Shaping a minibinder against an Abi family protein

How does a small protein cover a patch of oily side chains while also accommodating the charges around it? That was the problem posed by this site on an Abi family protein from Enterobacterales. Its helices presented leucine, isoleucine, methionine and aromatic rings, close beside glutamates and arginines that are costly to take out of water without a partner.

The target sequence, which may be one domain of the protein, was: MTIGCLYKIVNTIDFSYFKSLPSPQSKILDELAAEFGARDFKAWVNWIQRLRDIRNRCAHHSRLWNAKLAVPSGIANELIIDATQPNRPYLSIAVIQKMVKTLGMHDINMREALHSLFNSHRAAMLYLHDTGFPVHWENDPFWQ

The starting minibinder was: SRPRAAPKYILFALLSDDDDDDSEERLERGINVYLALRDGDPDAFAGLSDEDLELFFELAENQ

The two are predicted to dock like this:
């Protein structure tokens, strides 16, 4: 167990507390989730866990590109993108784009960041079918 | 305009590459600030450090 893993265990936010809050706080948390494009607070918490899964694999030198990940809650209905391989990195990475776009954070360009990443890691192109990225993913308006 | 600064603060906490306590504390703090602002609490920012207040203000300006 690395020191980073230990810190995460000790300092993980208690979503059970927030999930148990009564109205009107529970309704306000659903509205907070909607600010990120999630259907409700429960789905948004699930999205946060998917981001942590990606970060943990990067931090522990895990091979992200051929990983099988948990499927984000409700993401296929809310993203309107190719979800044929929902347990691959593509759909979880798409969650980041959804949140960035919904919040209007124009200084973050996920399409350019991913394009640069693929150019730097040519081996990922050999495993394209394992990543969940469709062949012409850059043409999907979702990434614009 | 000001309500969107708390979600942006939360997003920065989520995208942080730090494995330390500060990122989880910022996430929880951002959620609580959002709740307090929606409740009309005049002390919504009372628990924030000067560093966090500066970040929150910067994000509010970039709307």
């Amino acid at each position: 167990m690395t020191i980073g893993c230990l810190y995460k265990i000790v300092n993980t936010i208690d979503f059970s507390y927030f999930k148990s809050l009564p109205s009107p706080q529970s309704k306000i948390l659903d509205e907070l989730a909607a600010e990120f494009g999630a259907r409700d607070f429960k789905a948004w918490v699930n999205w946060i866990q998917r981001l942590r899964d990606i970060r943990n694999r990067c931090a522990h030198h895990s091979r992200l590109w051929n990983a099988k990940l948990a499927v984000p809650s409700g993401i296929a209905n809310e993203l309107i993108i190719d979800a044929t391989q929902p347990n691959r990195p593509y759909l979880s990475i798409a969650v980041i784009q959804k949140m960035v776009k919904t919040l209007g954070m124009h200084d973050i360009n996920m399409r350019e960041a991913l394009h640069s990443l693929f150019n730097s890691h040519r081996a990922a192109m050999l495993y394209l079918h394992d990543t969940g990225f469709p062949v012409h993913w850059e043409n999907d308006p979702f990434w614009q | 305009s000001r309500p969107r600064a708390a979600p942006k603060y939360i997003l920065f906490a989520l995208l942080s590459d730090d494995d330390d306590d500060d990122s989880e504390e910022r996430l929880e703090r951002g959620i609580n600030v959002y709740l307090a602002l929606r409740d009309g609490d005049p002390d919504a920012f009372a628990g924030l450090s000067d560093e966090d207040l500066e970040l929150f203000f910067e994000l509010a300006e970039n709307q």

All structures and binding effects here were predicted by a model, and experiments might tell a different story.

The binder met the target with two helices. From the first, I10 lay against target L32, F36 and W44, while L11 reached target F36, M99, V100, L103 and M105. From the second, I31 and L35 flanked target F18. Binder R4, E24 and R38 formed salt bridges with target E35, R52 and E31, respectively. Each round made substitutions in the best design so far, the incumbent, and was judged against it.

Round 1 combined I10M with D21Y and gave a much poorer predicted binder. Binder I10 had rested on target L32, F36 and W44, and binder D21 had hydrogen bonded to target N11. The variant could not be placed reliably on the target. Either the loss of a compact branched side chain or the arrival of a bulky ring at a polar contact may have been responsible.

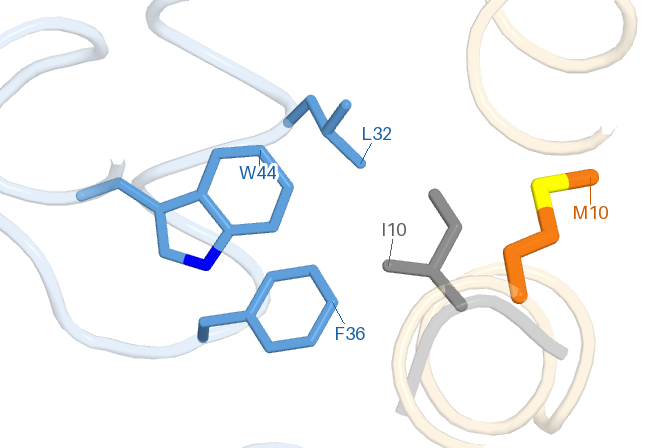
I10M laid onto the earlier pose near target L32, F36 and W44, with the old side chain gray, the new one orange and target residues blue. Dashes in these pictures mark polar contacts in a single prediction; the description keeps to bonds found in a majority of the models.

Round 2, E28P with L35D, was predicted to be strongly deleterious. Binder E28 had touched target I13 and F18, and binder L35 had sat among target F18, Q25, I28 and L29. No dependable complex emerged. Both changes were plausible culprits, since proline disrupts a helix's backbone hydrogen bonding and aspartate would bring a charge into a largely nonpolar patch.

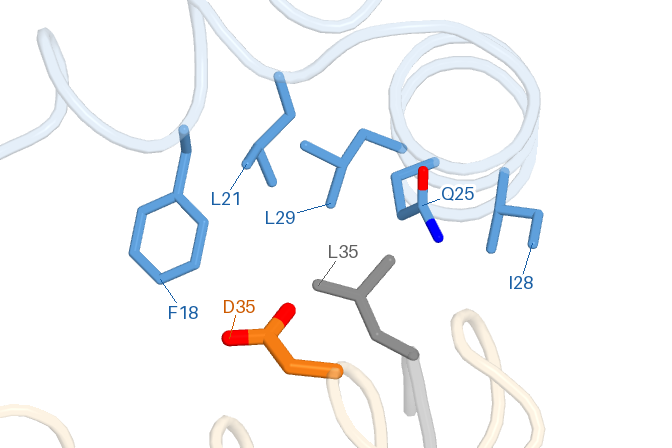
L35D laid onto the earlier pose, with target F18, Q25, I28 and L29.

In round 3, K8L and L11I made the design far less likely to bind, by the model. Binder K8 had leaned on target M105, and binder L11 had filled the cluster around target F36 and M99. Isoleucine branches closer to the backbone than leucine and may have fitted that space badly, but the variant's position was too uncertain to tell, and K8L could have contributed.

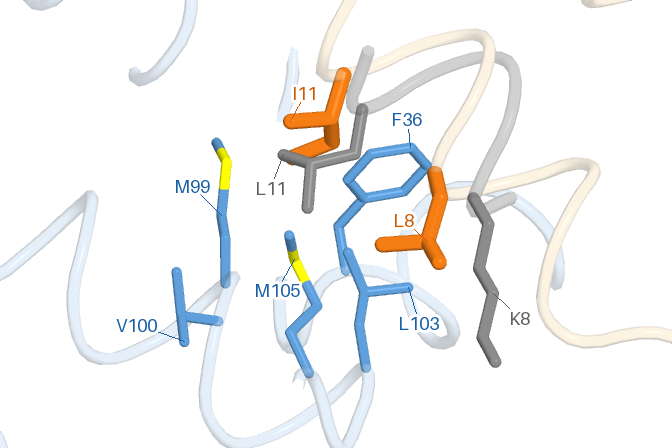
L11I and K8L beside target F36, M99, V100, L103 and M105.

Round 4 paired E24Q with I31A, and the result was a much poorer predicted binder. Glutamine lacked the charge for the salt bridge to target R52, while alanine offered little of the bulk that binder I31 had set against target F18, L32 and W44. Without a trustworthy bound structure, either loss remained a possible cause.

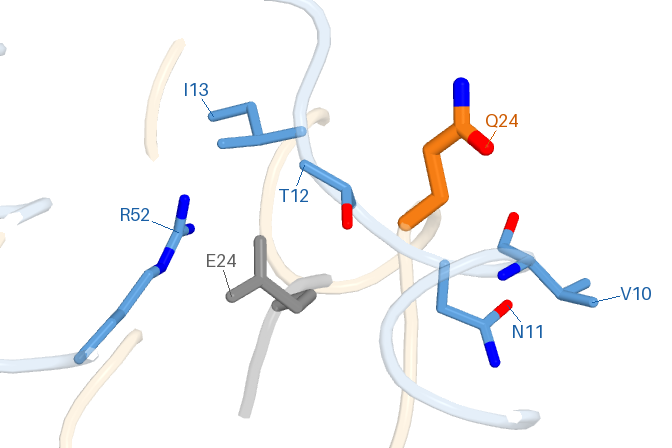
E24Q laid onto the earlier pose, with target N11, T12, I13 and R52.

Round 5 brought P7A, L35I and R38K, together predicted to be beneficial. Binder A7 kept target E35 and F36 but let go of L32. Binder I35 held target F18, I28 and L29 without Q25, and binder K38 preserved the salt bridge to target E31. Elsewhere, binder R4 gained a hydrogen bond to the backbone of target L103, and binder Y34 spread onto target E31 and E35. Small changes in shape may have let the helices settle more favorably. All three substitutions passed into the new incumbent.

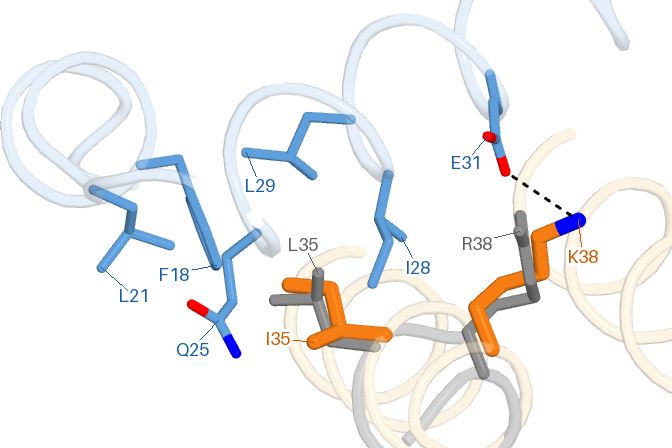
L35I and R38K with target F18, I28, L29 and E31.

For round 6, the substitutions were K8Q, E24D and D43N, and the predicted effect was neutral. Binder Q8 added a hydrogen bond to the backbone of target L103. The shorter D24 kept the salt bridge to target R52 but lost one the incumbent made to target R55, while binder position 43 had no lasting contact either way. Gains and losses may have cancelled, and the incumbent stayed.

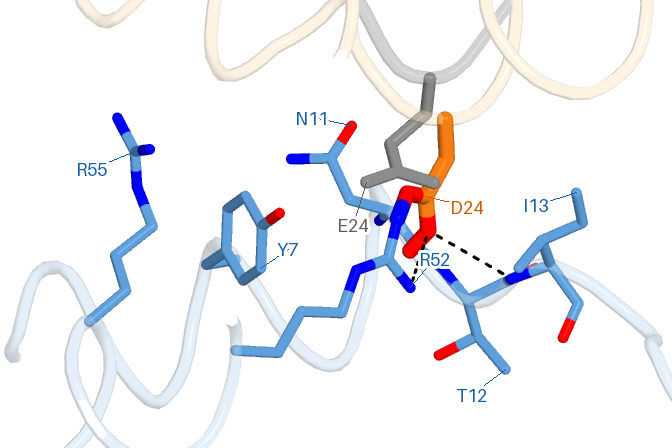
E24D among target N11, T12, I13, R52 and R55.

Round 7 introduced L11M and F12Y, yielding a better predicted binder. Binder M11 met the same target residues as leucine had: F36, M99, V100, L103 and M105. Its flexible, unbranched chain may have followed that surface more closely. Binder F12 had made no consistent contact, whereas Y12 lay against target M105 and hydrogen bonded to target D107, a natural role for the added hydroxyl. The credit could not be divided, and both were carried forward.

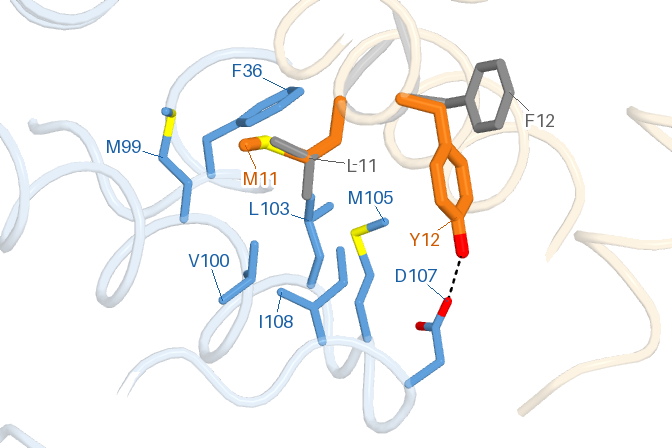
L11M and F12Y with target F36, M99, L103, M105 and D107.

With D18V, E28F and Y34H, round 8 left the design about as likely to bind, by the model. Binder V18 reached target R55 and A59, and binder F28 added target F15 to its neighbors. However, binder H34 retained only target L32, giving up tyrosine's contacts with target I28, E31 and E35. New nonpolar packing perhaps offset the smaller ring. None was kept.

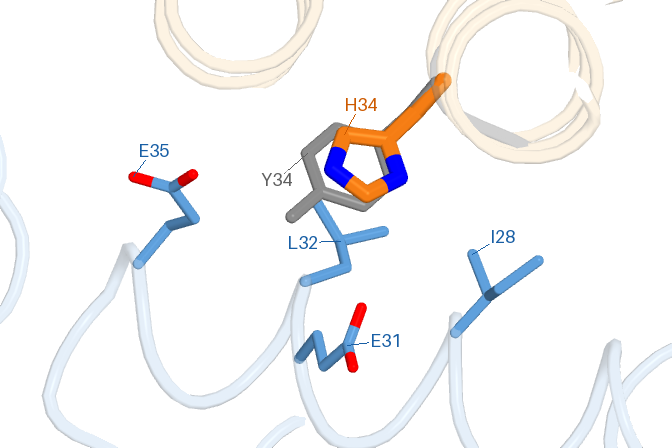
Y34H facing target I28, E31, L32 and E35.

Round 9 tried L14Y, L27F and Y34W, a set predicted to be strongly deleterious. Binder Y14 moved from target I48 to L51 and R52, and binder F27 from target I13 to W44 and I48, while W34 kept tyrosine's contacts. The binder shifted, and its I10 lost target L32 and W44. The larger rings may have levered existing packing apart.

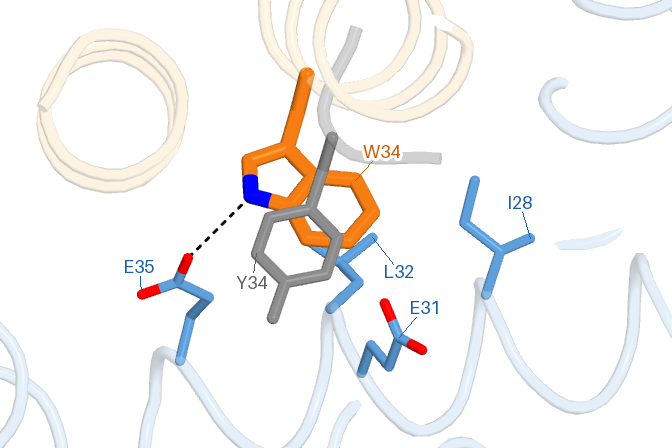
Y34W beside target I28, E31, L32 and E35.

In round 10, D21E and F45L gave neither a better nor a poorer predicted binder. These binder positions had no persistent contact with the target before or after, which probably explained the indifference. The round 7 design remained the incumbent.

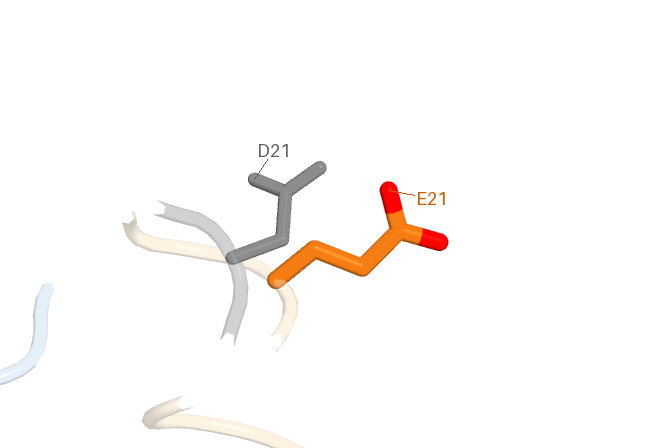
D21E on the binder, with no target residue near enough to draw.

Round 11 joined I10Y to E28I, and by the model binding became far less likely. Binder Y10 still touched target F36 and W44 but lost L32, and binder I28 kept target F18 but lost I13. The salt bridge from binder E24 to target R52 also disappeared. A long ring with a polar tip may have been a poor match for the space that isoleucine occupied at position 10.

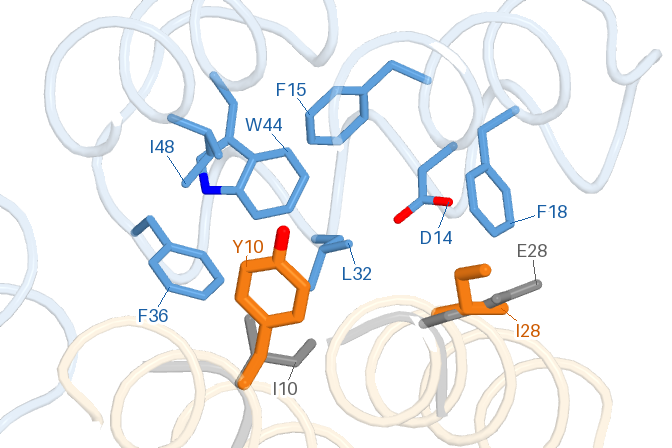
I10Y and E28I with target F18, L32, F36 and W44.

The substitutions of round 12, L27V, E28T and Y34W, were predicted to be neutral. Binder V27 still reached target I13, T28 had no stable partner, and W34 preserved tyrosine's contacts, including the hydrogen bond to target E35. The binder shifted here too, but its I10 lost only target L32 and held on to W44. This suggested that tryptophan alone did not account for round 9. The incumbent stood.

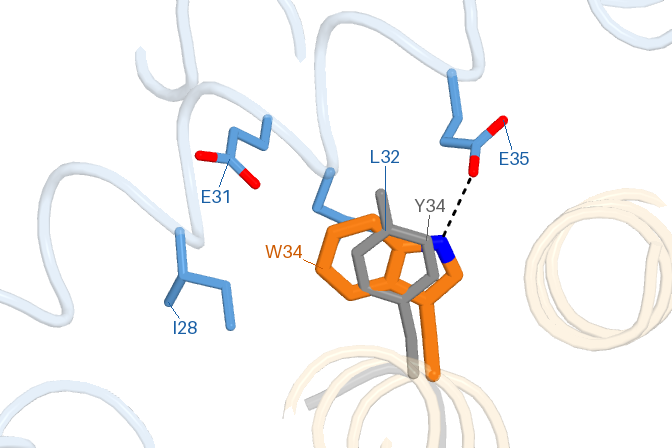
Y34W against target I28, E31, L32 and E35.

Round 13 made D18N, Y34V and I35L, producing a much poorer predicted binder. Binder N18 only grazed target R55, as aspartate had, and L35 recovered the contacts it had in the starting design. Binder V34 touched just target L32, losing the hydrogen bond to target E35. Histidine had shed the same contacts in a neutral round, so that loss was not a complete explanation. Valine's weaker preference for helices may have added to the cost.

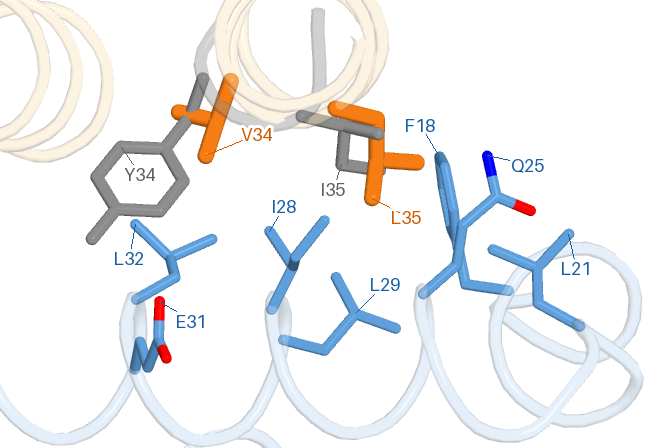
I35L and Y34V with target F18, Q25, I28, L29 and L32.

After R4E and L27A in round 14, the design was about as likely to bind as the incumbent, by the model. Binder R4 had paired with target E35 and hydrogen bonded to the backbone of target T102 and L103. E4 instead put a negative charge near that glutamate, and binder A27 scarcely reached target I13. The contacts did not readily explain this tolerance, though binder E28 gained a hydrogen bond to the backbone of target D14. Neither substitution was retained.

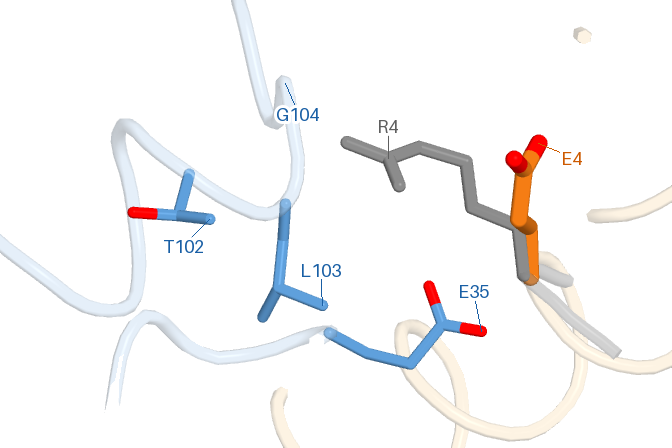
R4E near target E35, T102, L103 and G104.

Round 15 tested S16Y with L27M, and the pair was predicted to be neutral. Binder Y16 found target Y7, where serine had merely brushed target R55, and M27 stayed on target I13. Binder L14 and L15 gained backbone hydrogen bonds to target V10 and K8, perhaps balancing the loss of the salt bridge between binder E24 and target R52. The incumbent was unchanged.

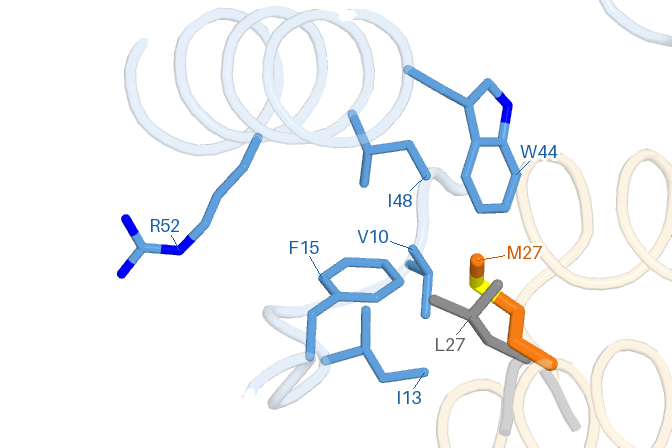
L27M among target V10, I13, F15, W44 and I48.

Y12E, I31W and Y34F came in round 16 and made a poorer predicted binder. Binder E12 lost the hydrogen bond to target D107, and F34 lost the one to target E35. Binder W31 left target F18 and W44, lying on L29 and L32, as the binder moved and its I10 parted from target L32 and W44. Tryptophan may have been too large there, although the missing hydroxyls could also have mattered.

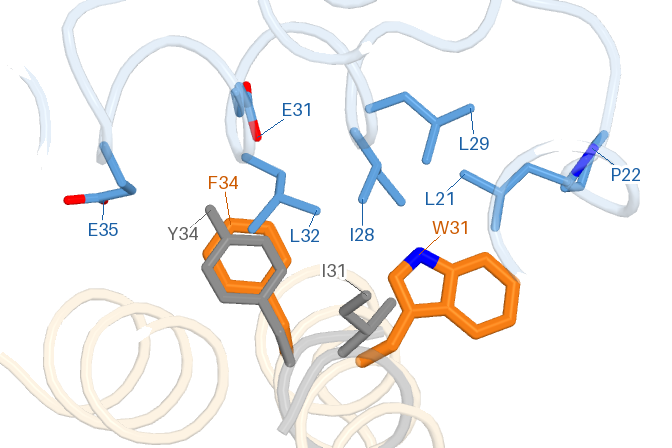
I31W and Y34F with target I28, L29, E31, L32 and E35.

In round 17, A7H, K8M and I10V were together predicted to be highly deleterious. The original binder residues had covered target L32, E35, F36, W44 and M105, and the variant found no convincing placement. Histidine might have crowded the space beside target E35 and F36, or valine might have fallen short of isoleucine's partners.

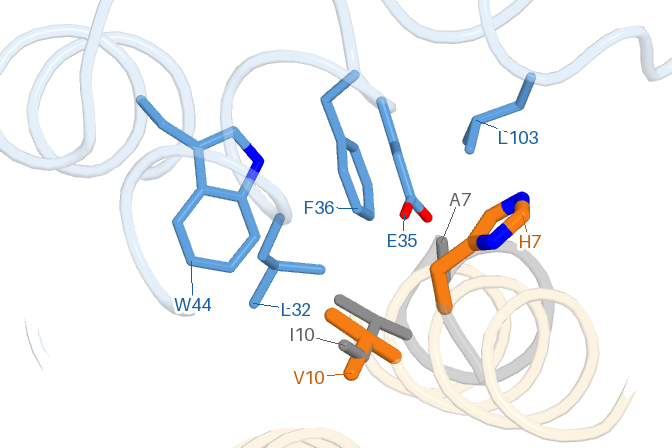
A7H and I10V near target L32, E35, F36 and W44.

Round 18 combined Y12M and L14H, giving a comparable predicted binder. Binder M12 kept target M105 without the hydrogen bond to D107, and H14 traded target I48 for L51. Binder D20 gained a salt bridge to target R55, which may have compensated. The hydrogen bond to D107 thus seemed dispensable in this setting, but the incumbent was not replaced.

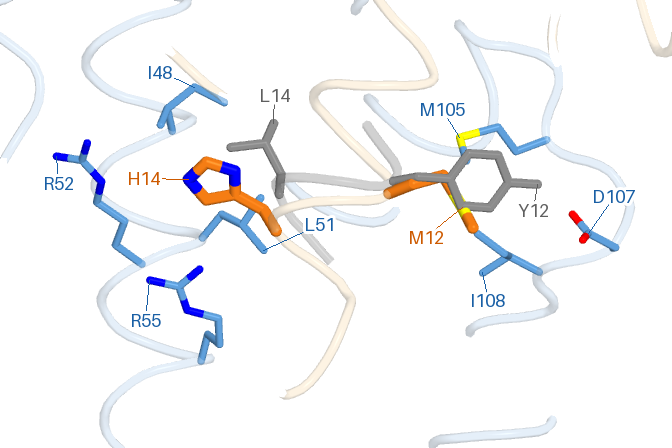
L14H and Y12M with target I48, L51, M105 and D107.

The best design overall was the one from round 7, a better predicted binder than the start, with a confidently modelled interface. It carried P7A, L11M, F12Y, L35I and R38K, and its sequence was: SRPRAAAKYIMYALLSDDDDDDSEERLERGINVYIALKDGDPDAFAGLSDEDLELFFELAENQ

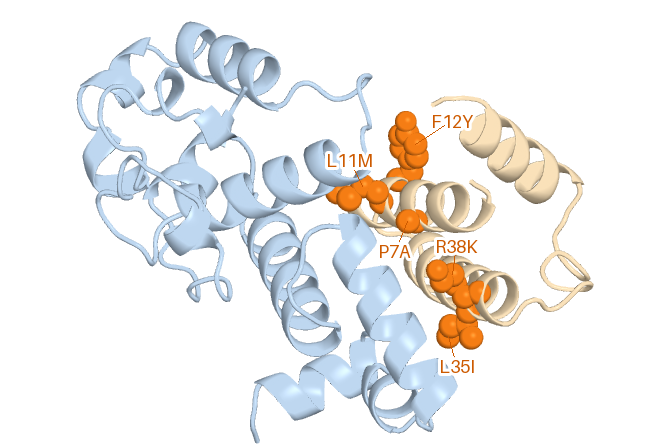
The final complex, with the target pale blue, the binder pale orange and side chains that differ from the start as orange spheres.

What, then, did this target want? Substitutions always came in groups, so the lessons for single positions were inferences. The predictions favored a nonpolar core of well matched shapes: isoleucine at binder position 10 against target L32, F36 and W44, methionine at 11 in the cluster around target M99, and isoleucines at 31 and 35 beside target F18. Every variant that replaced binder I10 or I31, whether with something larger or smaller, was a poorer predicted binder.

Around that core, the predictions favored a small residue at binder position 7, a positive charge at 38 facing target E31, and tyrosines at 12 and 34 that could both pack and hydrogen bond to target D107 and E35. The polar contacts were more negotiable, since those of binder R4, Y12 and Y34, and the bridge from binder E24 to target R52, were each lost in a neutral variant. Binder position 27 likewise accepted alanine, valine or methionine. The predictions argued against combining a helix proline with a charge in the nonpolar patch, and against crowding large rings into binder positions 14, 27 and 34 together. Above all, they favored keeping the fit of the core over simply adding hydrophobic bulk.